Nanobody substitutions against a UPAR/Ly6 domain-containing protein

The target was a UPAR/Ly6 domain-containing protein from Percomorphaceae, possibly a single domain of it.

Target sequence: MKTVIFALLVLLATTQSEALRCKCGGTYRNCRDPVETCYGSNQACASVIITVGSRPSYFQSCMSLLDCNKLNRPGISTARCCTTDLCNR

Starting nanobody: EVQLVESGGGLVQPGGSLRLSCAASGFTISTYLVAWFRQAPGKEREGVSGISSREDWEYYADSVKGRFTISSDNAKNTVYLQMNSLRPEDTAVYYCARVNILNLLLGSSSENDYWGKGTLVTVSS

Modelled complex:
């Protein structure tokens, strides 16, 4: 790993872990508060609709940006992924 | 007690076929999402396929679409994965699990999931 790339990843991780807060709610989430603080590197706020099954299900949470992007699957689920506080309306 | 027991793994040549079985006990497969995951050495576990009889749908990862077919026999409480046109990159330990759809899509697990011990599939000449 190049030193410059590593330094940038560290800066992003420290910024996101301190500041990023996301809405939390919906299916598959047991939220104590409507806002959760994200921990870890490359975190995003997610707003996800899972459209398969007899009823669509919807949830909001913290997750890694990689995981959030995996949830964009035509015919199955749609995810909006963003990296500013409470952006996952 | 919920249990999931996989069988049918083995060594197969590229282009070959293999059928995995997942015998379930302690719950009725027709009322839950039952899925296959795989984990190759040094890689993250990934969701492969899932079946929900209640919601009448099947899921396949893009890497296996058209080659793998999931099915169930509700009378035997057993889920199957038919794997055709096998490739060396399909080599992995295959796990049967009862999971929610989010965990299937992400290759993740949570406290209320149930997992089998896995069965090894090796695709090699």
């Amino acid at each position: 790993m190049k030193t410059v790339i590593f330094a940038l990843l560290v800066l992003l991780a420290t910024t996101q872990s301190e500041a990023l807060r996301c809405k939390c709610g919906g299916t598959y989430r047991n939220c104590r508060d409507p806002v959760e603080t994200c921990y870890g590197s490359n975190q995003a706020c997610a707003s996800v609709i899972i459209t398969v099954g007899s009823r669509p299900s919807y949830f909001q949470s913290c997750m890694s940006l990689l995981d959030c992007n995996k949830l964009n699957r035509p015919g199955i689920s749609t995810a909006r992924c963003c990296t500013t506080d409470l952006c996952n309306r | 007690e919920v249990q999931l027991v996989e069988s049918g793994g083995g060594l197969v040549q590229p282009g070959g076929s293999l059928r995995l079985s997942c015998a379930a006990s302690g719950f009725t497969i027709s009322t839950y999402l039952v899925a296959w995951f795989r984990q190759a050495p040094g890689k993250e576990r990934e969701g492969v396929s899932g079946i929900s009889s209640r919601e009448d749908w099947e899921y396949y990862a893009d890497s296996v679409k058209g080659r793998f077919t999931i099915s169930s026999d509700n009378a035997k409480n057993t889920v199957y994965l038919q794997m055709n046109s096998l490739r060396p990159e399909d080599t992995a330990v295959y796990y049967c699990a009862r999971v929610n759809i989010l965990n299937l899509l992400l290759g993740s697990s949570s406290e209320n999931d149930y997992w089998g011990k896995g069965t090894l599939v090796t695709v090699s000449s």

The target site comprised helical residues Asp67, Lys70 and Leu71, strand residues Ile50, Phe59 and Ser77, and loop residues Tyr28, Asn30, Val52, Gly53, Ser54, Arg73 and Ile76. The binder reached it through CDR2 and CDR3. Numbering is sequential along each chain, without an antibody scheme.

All structures and binding effects here were computed, and would need experiments to confirm them. Each mutant introduced binder substitutions into the baseline, the best design up to that point.

1. Glu55Ile/Tyr59Asn/Leu102Val was predicted to diminish binding sharply. In the baseline, Glu55 lay against target Gly53, Tyr59 hydrogen-bonded to target Arg73 and touched Ile76, and Leu102 met target Phe59 and Leu71. The mutant could not be placed reliably. Asparagine may have been too short to replace tyrosine, but no substitution was tested alone.

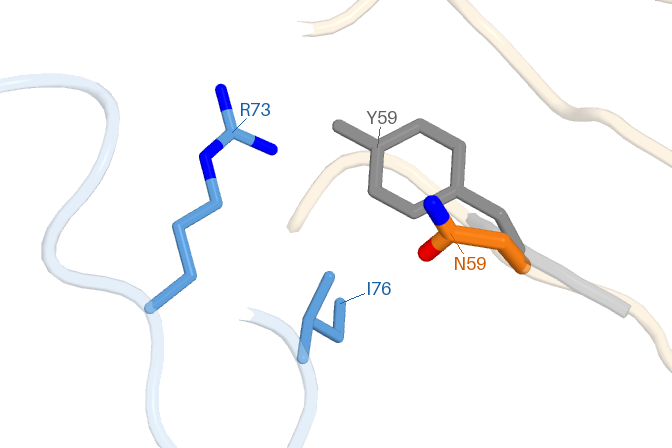
Tyr59Asn overlaid on the baseline pose near target Arg73 and Ile76, with the old side chain gray, the new one orange and target residues blue. The close-ups each come from a single predicted structure, whose polar contacts are dashed; the text goes by what most predictions agree on, which may be fewer bonds.

2. Trp57Phe/Tyr59Asn/Leu102Val was computed to be strongly unfavorable, with no dependable binding geometry. Binder Trp57 had rested on target Val52. Both mutants so far shared Tyr59Asn/Leu102Val, which cast suspicion on that pair without separating its members.

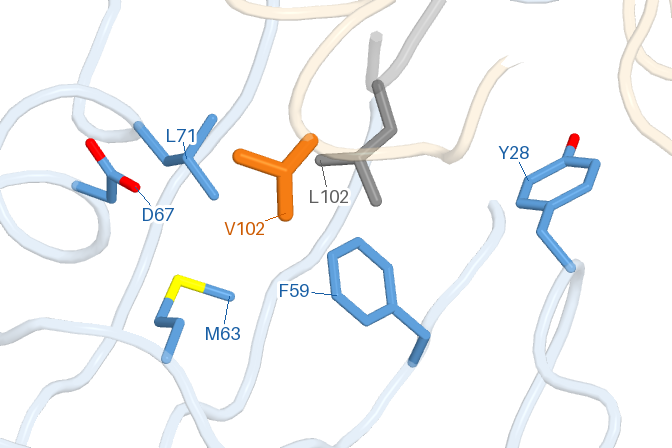
Leu102Val beside target Tyr28, Phe59, Met63, Asp67 and Leu71.

3. With Ser52Asp/Trp57Phe/Val99Thr, the modelled interaction got stronger, and this mutant became the baseline. Phe57 kept the contact with target Val52, so a smaller ring apparently sufficed. Binder positions 52 and 99 had no persistent target contact before or after, leaving the gain without a clear explanation. In this baseline, binder Glu55 also hydrogen-bonded to the target Ser54 backbone, and target Tyr28 touched binder Leu102 instead of Ile101.

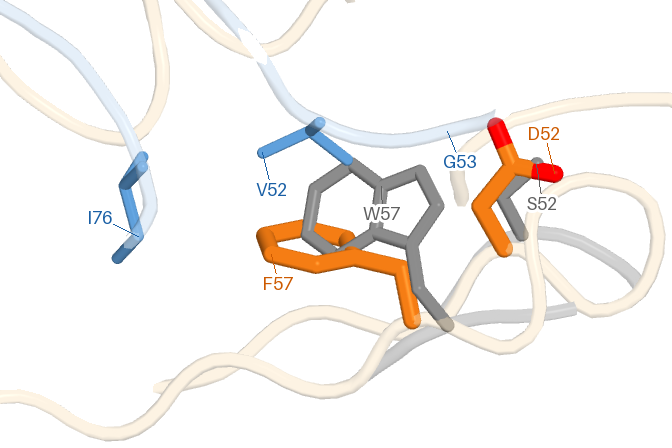
Trp57Phe and Ser52Asp, with target Val52, Gly53 and Ile76.

4. Tyr59Phe/Leu105Asp/Leu106Ala made the modelled interaction much weaker and its geometry uncertain. Leu105 had covered target Leu71, Arg73 and Ile76, while Leu106 lay along target Asp67, Lys70 and Leu71. A carboxylate and a methyl group were probably poor replacements for the leucines around target Leu71. Phenylalanine also lacked tyrosine's hydrogen-bonding hydroxyl.

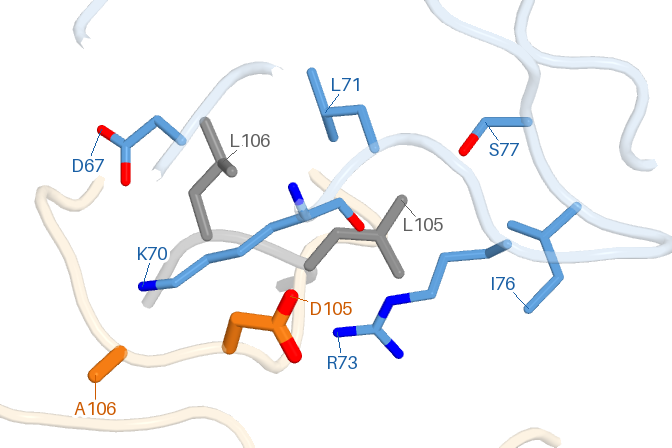
Leu105Asp and Leu106Ala overlaid on the baseline pose, with target Asp67, Lys70, Leu71, Arg73, Ile76 and Ser77.

5. For Asn100Ile/Ile101Thr/Leu106Lys, predicted binding fell steeply, and no credible complex emerged. Asn100 had touched target Tyr28, and Ile101 target Ile50. Threonine offered less nonpolar surface, and lysine at 106 could have brought a positive charge beside target Lys70.

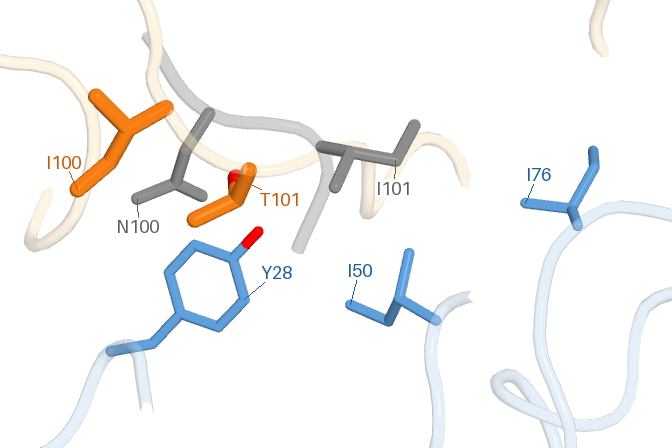
Asn100Ile and Ile101Thr overlaid on the baseline pose, with target Tyr28, Ile50 and Ile76.

6. Glu55Thr/Leu102Trp/Leu105Glu was computed to be highly unfavorable. Leu102 had sat among target Tyr28, Phe59 and Leu71, where tryptophan may have been too bulky. Glutamate at 105 added charge by target Leu71 and Ile76, which nearby Arg73 perhaps could not offset. Without a trustworthy placement, both explanations stayed tentative.

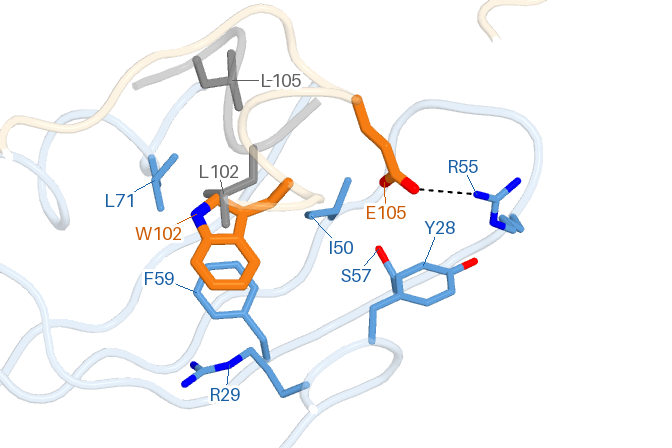
Leu102Trp and Leu105Glu, with target Tyr28, Ile50, Phe59 and Leu71.

7. Tyr59Trp/Leu102Tyr/Leu106Gly greatly diminished predicted binding and left the binder's position unresolved. Larger rings replaced the side chains facing target Arg73 and Phe59, possibly crowding them, while glycine removed the side chain that had lain along the target helix.

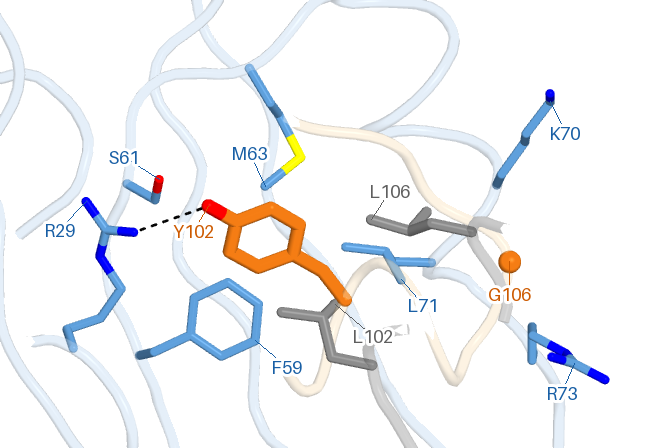
Leu102Tyr and Leu106Gly near target Phe59, Met63, Lys70, Leu71 and Arg73.

8. Arg54Tyr/Phe57Leu/Leu106Ile left predicted binding essentially unchanged, so the baseline stayed. Replacing binder Arg54 removed a like charge near target Arg55, though the tyrosine found no lasting partner. Leu57 reached target Val52 and Gly53, and Ile106 kept the helix contacts while adding a backbone hydrogen bond to target Lys70. Elsewhere, binder Glu44 formed a salt bridge with that lysine, and Leu105 traded target Arg73 for Ile50. The new contacts brought no net computed benefit.

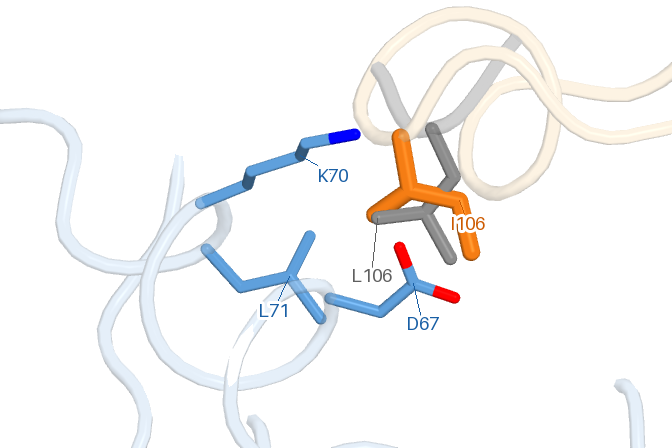
Leu106Ile against target Asp67, Lys70 and Leu71.

9. The modelled interaction got far weaker with Tyr59Ile/Leu102Gly/Leu105Ala, and no reliable arrangement was found. Glycine and alanine stripped away much of the CDR3 surface that had met target Phe59, Leu71 and Ile76, a plausible cost. Isoleucine also could not reproduce tyrosine's hydrogen bond to target Arg73.

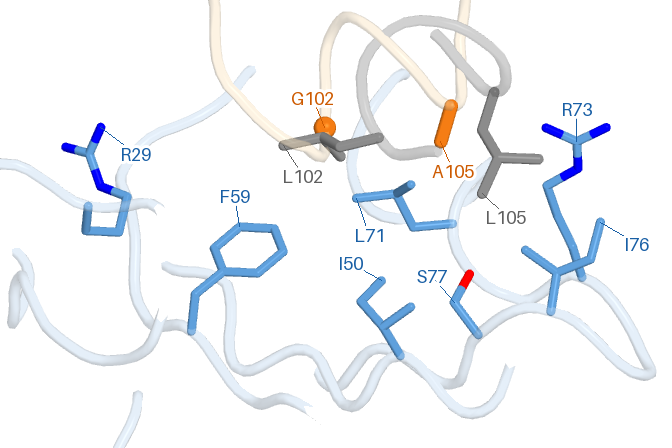
Leu105Ala and Leu102Gly, with target Ile50, Phe59, Leu71, Arg73 and Ile76.

10. Phe57Met/Leu102Phe/Leu106Thr was computed to be very unfavorable, with no convincing fit. Methionine replaced the ring on target Val52, and threonine put a shorter, more polar group where leucine had met target Leu71. Another aromatic residue at binder position 102 had accompanied a loss, suggesting limited room there.

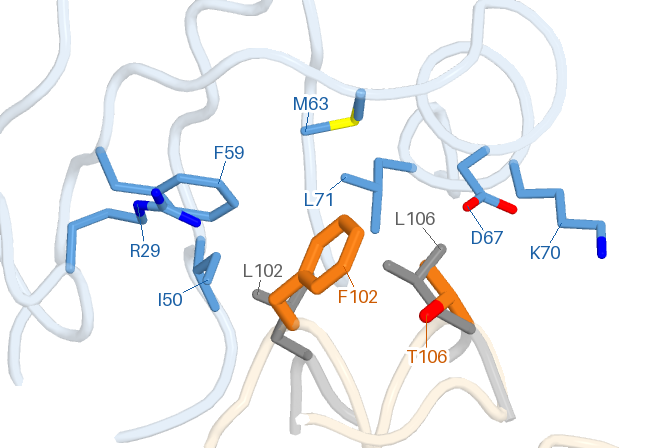
Leu102Phe and Leu106Thr near target Ile50, Phe59, Asp67, Lys70 and Leu71.

11. Glu55Ser/Phe57Tyr/Tyr59Leu was predicted to diminish binding severely. The binder shifted, and Ser55 lost glutamate's contacts with target Gly53 and Ser54. Tyr57 spread over target Ile50, Val52 and Gly53, while Leu59 met target Val52 instead of Arg73 and Ile76. Binder Leu102 also left target Tyr28 and Phe59. Gains such as a hydrogen bond from binder Asp52 to target Tyr28 apparently did not compensate.

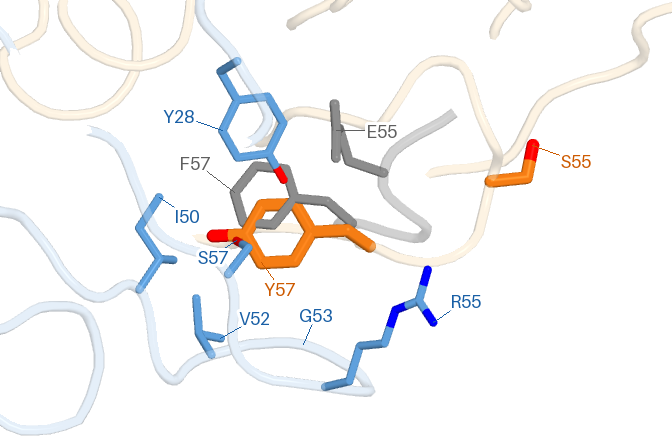
Phe57Tyr and Glu55Ser near target Tyr28, Ile50, Val52 and Gly53, with the baseline overlaid on the mutant's pose.

12. With Ile101Pro/Leu102Lys/Leu106Ile, the modelled interaction became much weaker. The binder moved, although Pro101 still touched target Ile50 and Ile106 held the helix contacts. Lys102 kept target Phe59 but exchanged Tyr28 and Leu71 for Met63. Since Leu106Ile had appeared in a neutral mutant, the likelier causes were charge in a hydrophobic patch or proline's constraint on the loop.

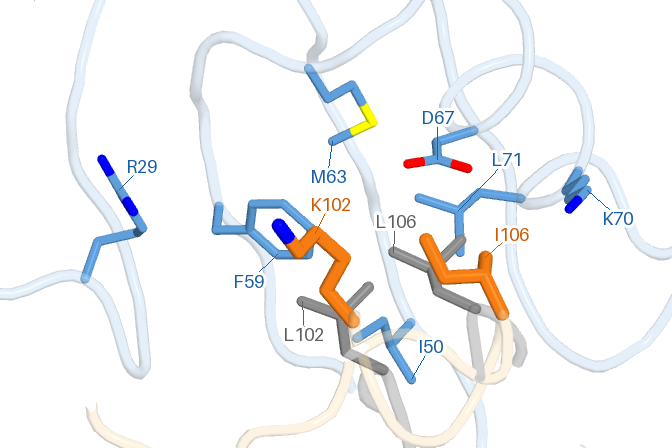
Leu102Lys and Leu106Ile, with target Phe59, Met63, Asp67, Lys70 and Leu71.

13. Tyr59Phe/Leu102Val/Leu106Met produced a large drop in predicted binding. Binder Phe59 still touched target Arg73 and Ile76, but the hydrogen bond was gone. Val102 exchanged target Leu71 for Ile50, and Met106 lost target Lys70. A new salt bridge from binder Asp62 to target Arg73 seemingly could not offset these changes.

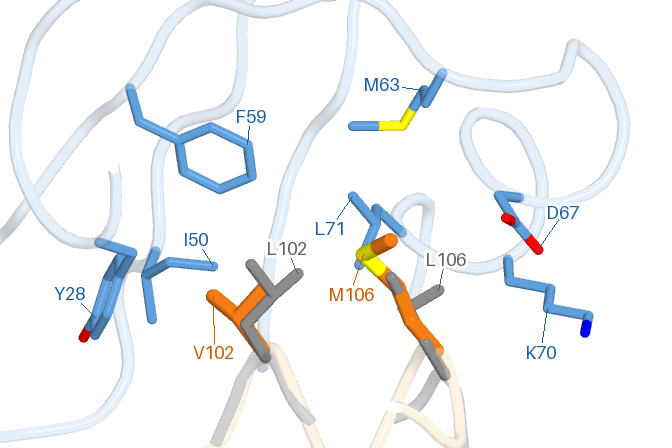
Leu102Val and Leu106Met beside target Tyr28, Ile50, Phe59, Asp67, Lys70 and Leu71.

14. Phe57Tyr/Leu102Ser/Leu106Ile was computed to be strongly unfavorable. In a shifted complex, CDR2 gained hydrogen bonds to target Val52, Ser54 and Arg55, but binder Tyr59 lost target Arg73 and Ile76, and Leu105 also left that arginine. Ser102 still met target Phe59 and Leu71, though with little nonpolar surface. The new polar contacts appeared to be a poor trade.

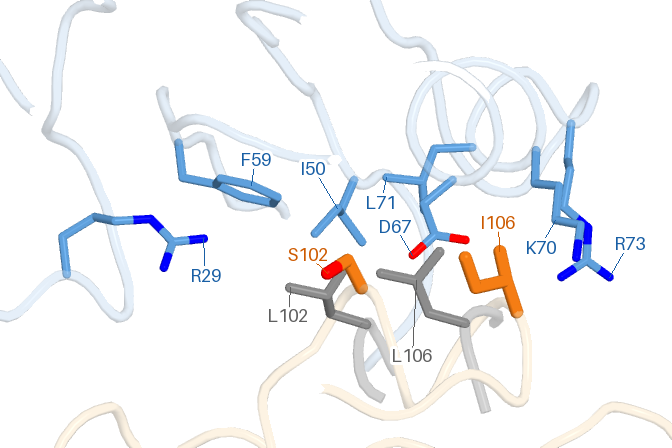
Leu106Ile and Leu102Ser, with target Ile50, Phe59, Asp67, Lys70, Leu71 and Arg73.

15. Ser53Leu/Glu55Ile/Leu102Val was predicted to boost binding and became the baseline. Leu53, like the serine, made no persistent contact. Ile55 gave up the hydrogen bond to target Ser54 but covered Val52 as well as Gly53, and Val102 sat among target Tyr28, Ile50 and Phe59. Binder Phe57 and Ile101 both gained target Ile76, so better hydrophobic packing was a plausible cause. Mutant 1 had also carried Glu55Ile/Leu102Val, which pointed to Tyr59Asn as its problem, although the backgrounds differed.

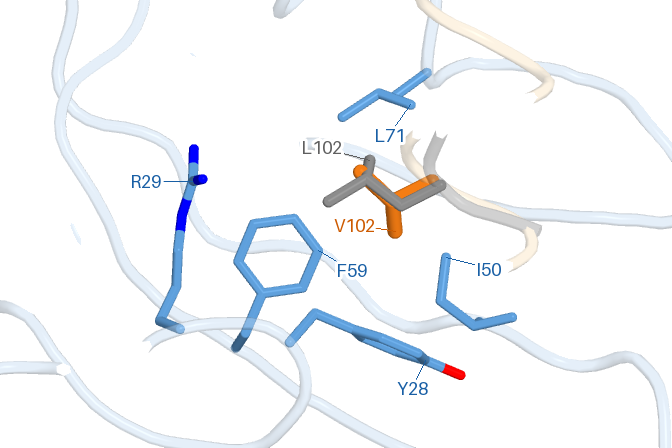
Leu102Val among target Tyr28, Arg29, Ile50, Phe59 and Leu71.

16. Phe57Ile/Tyr59Phe/Leu106Gly greatly weakened the modelled interaction, leaving no well-defined complex. It removed the ring on target Val52 and Ile76, the hydroxyl facing target Arg73 and the leucine on the target helix. Any of these could have contributed.

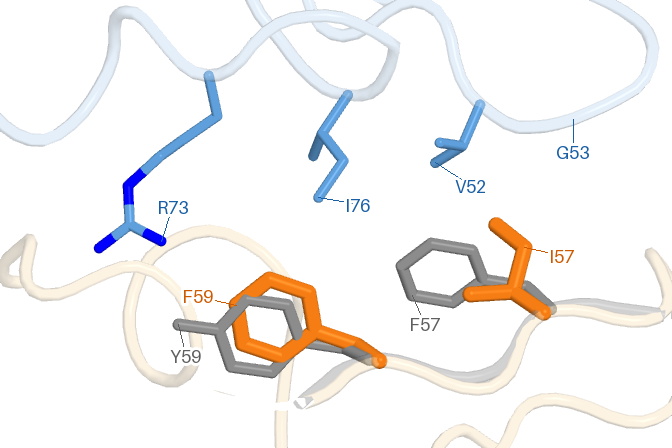
Phe57Ile and Tyr59Phe overlaid on the baseline pose, with target Val52, Gly53, Arg73 and Ile76.

The best design was mutant 15, carrying Ser52Asp/Ser53Leu/Glu55Ile/Trp57Phe/Val99Thr/Leu102Val. Its interface was confidently modelled, and its predicted binding was far better than the starting nanobody's.

Final sequence: EVQLVESGGGLVQPGGSLRLSCAASGFTISTYLVAWFRQAPGKEREGVSGIDLRIDFEYYADSVKGRFTISSDNAKNTVYLQMNSLRPEDTAVYYCARTNIVNLLLGSSSENDYWGKGTLVTVSS

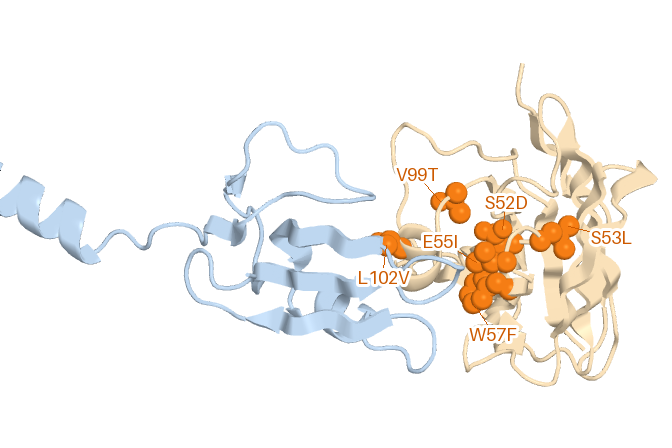
The final complex, with the target pale blue, the binder pale orange and side chains that differ from the start as orange spheres.

Overall, the predictions favored a largely hydrophobic binder surface with a hydrogen bond to target Arg73. In CDR2, that meant Ile55 and Phe57 around target Val52, and Tyr59 on target Arg73 and Ile76. Every mutant replacing that tyrosine fared far worse, even with phenylalanine.

In CDR3, they favored Asn100 on target Tyr28, Ile101 on target Ile76, and valine or leucine at 102 against target Phe59. Binder Leu105 and Leu106 covered target Leu71, with isoleucine apparently tolerable at 106. They argued against aromatic, polar or glycine residues at 102, and against charged or very small residues at 105 and 106. Because substitutions always came in groups, these preferences remained inferences.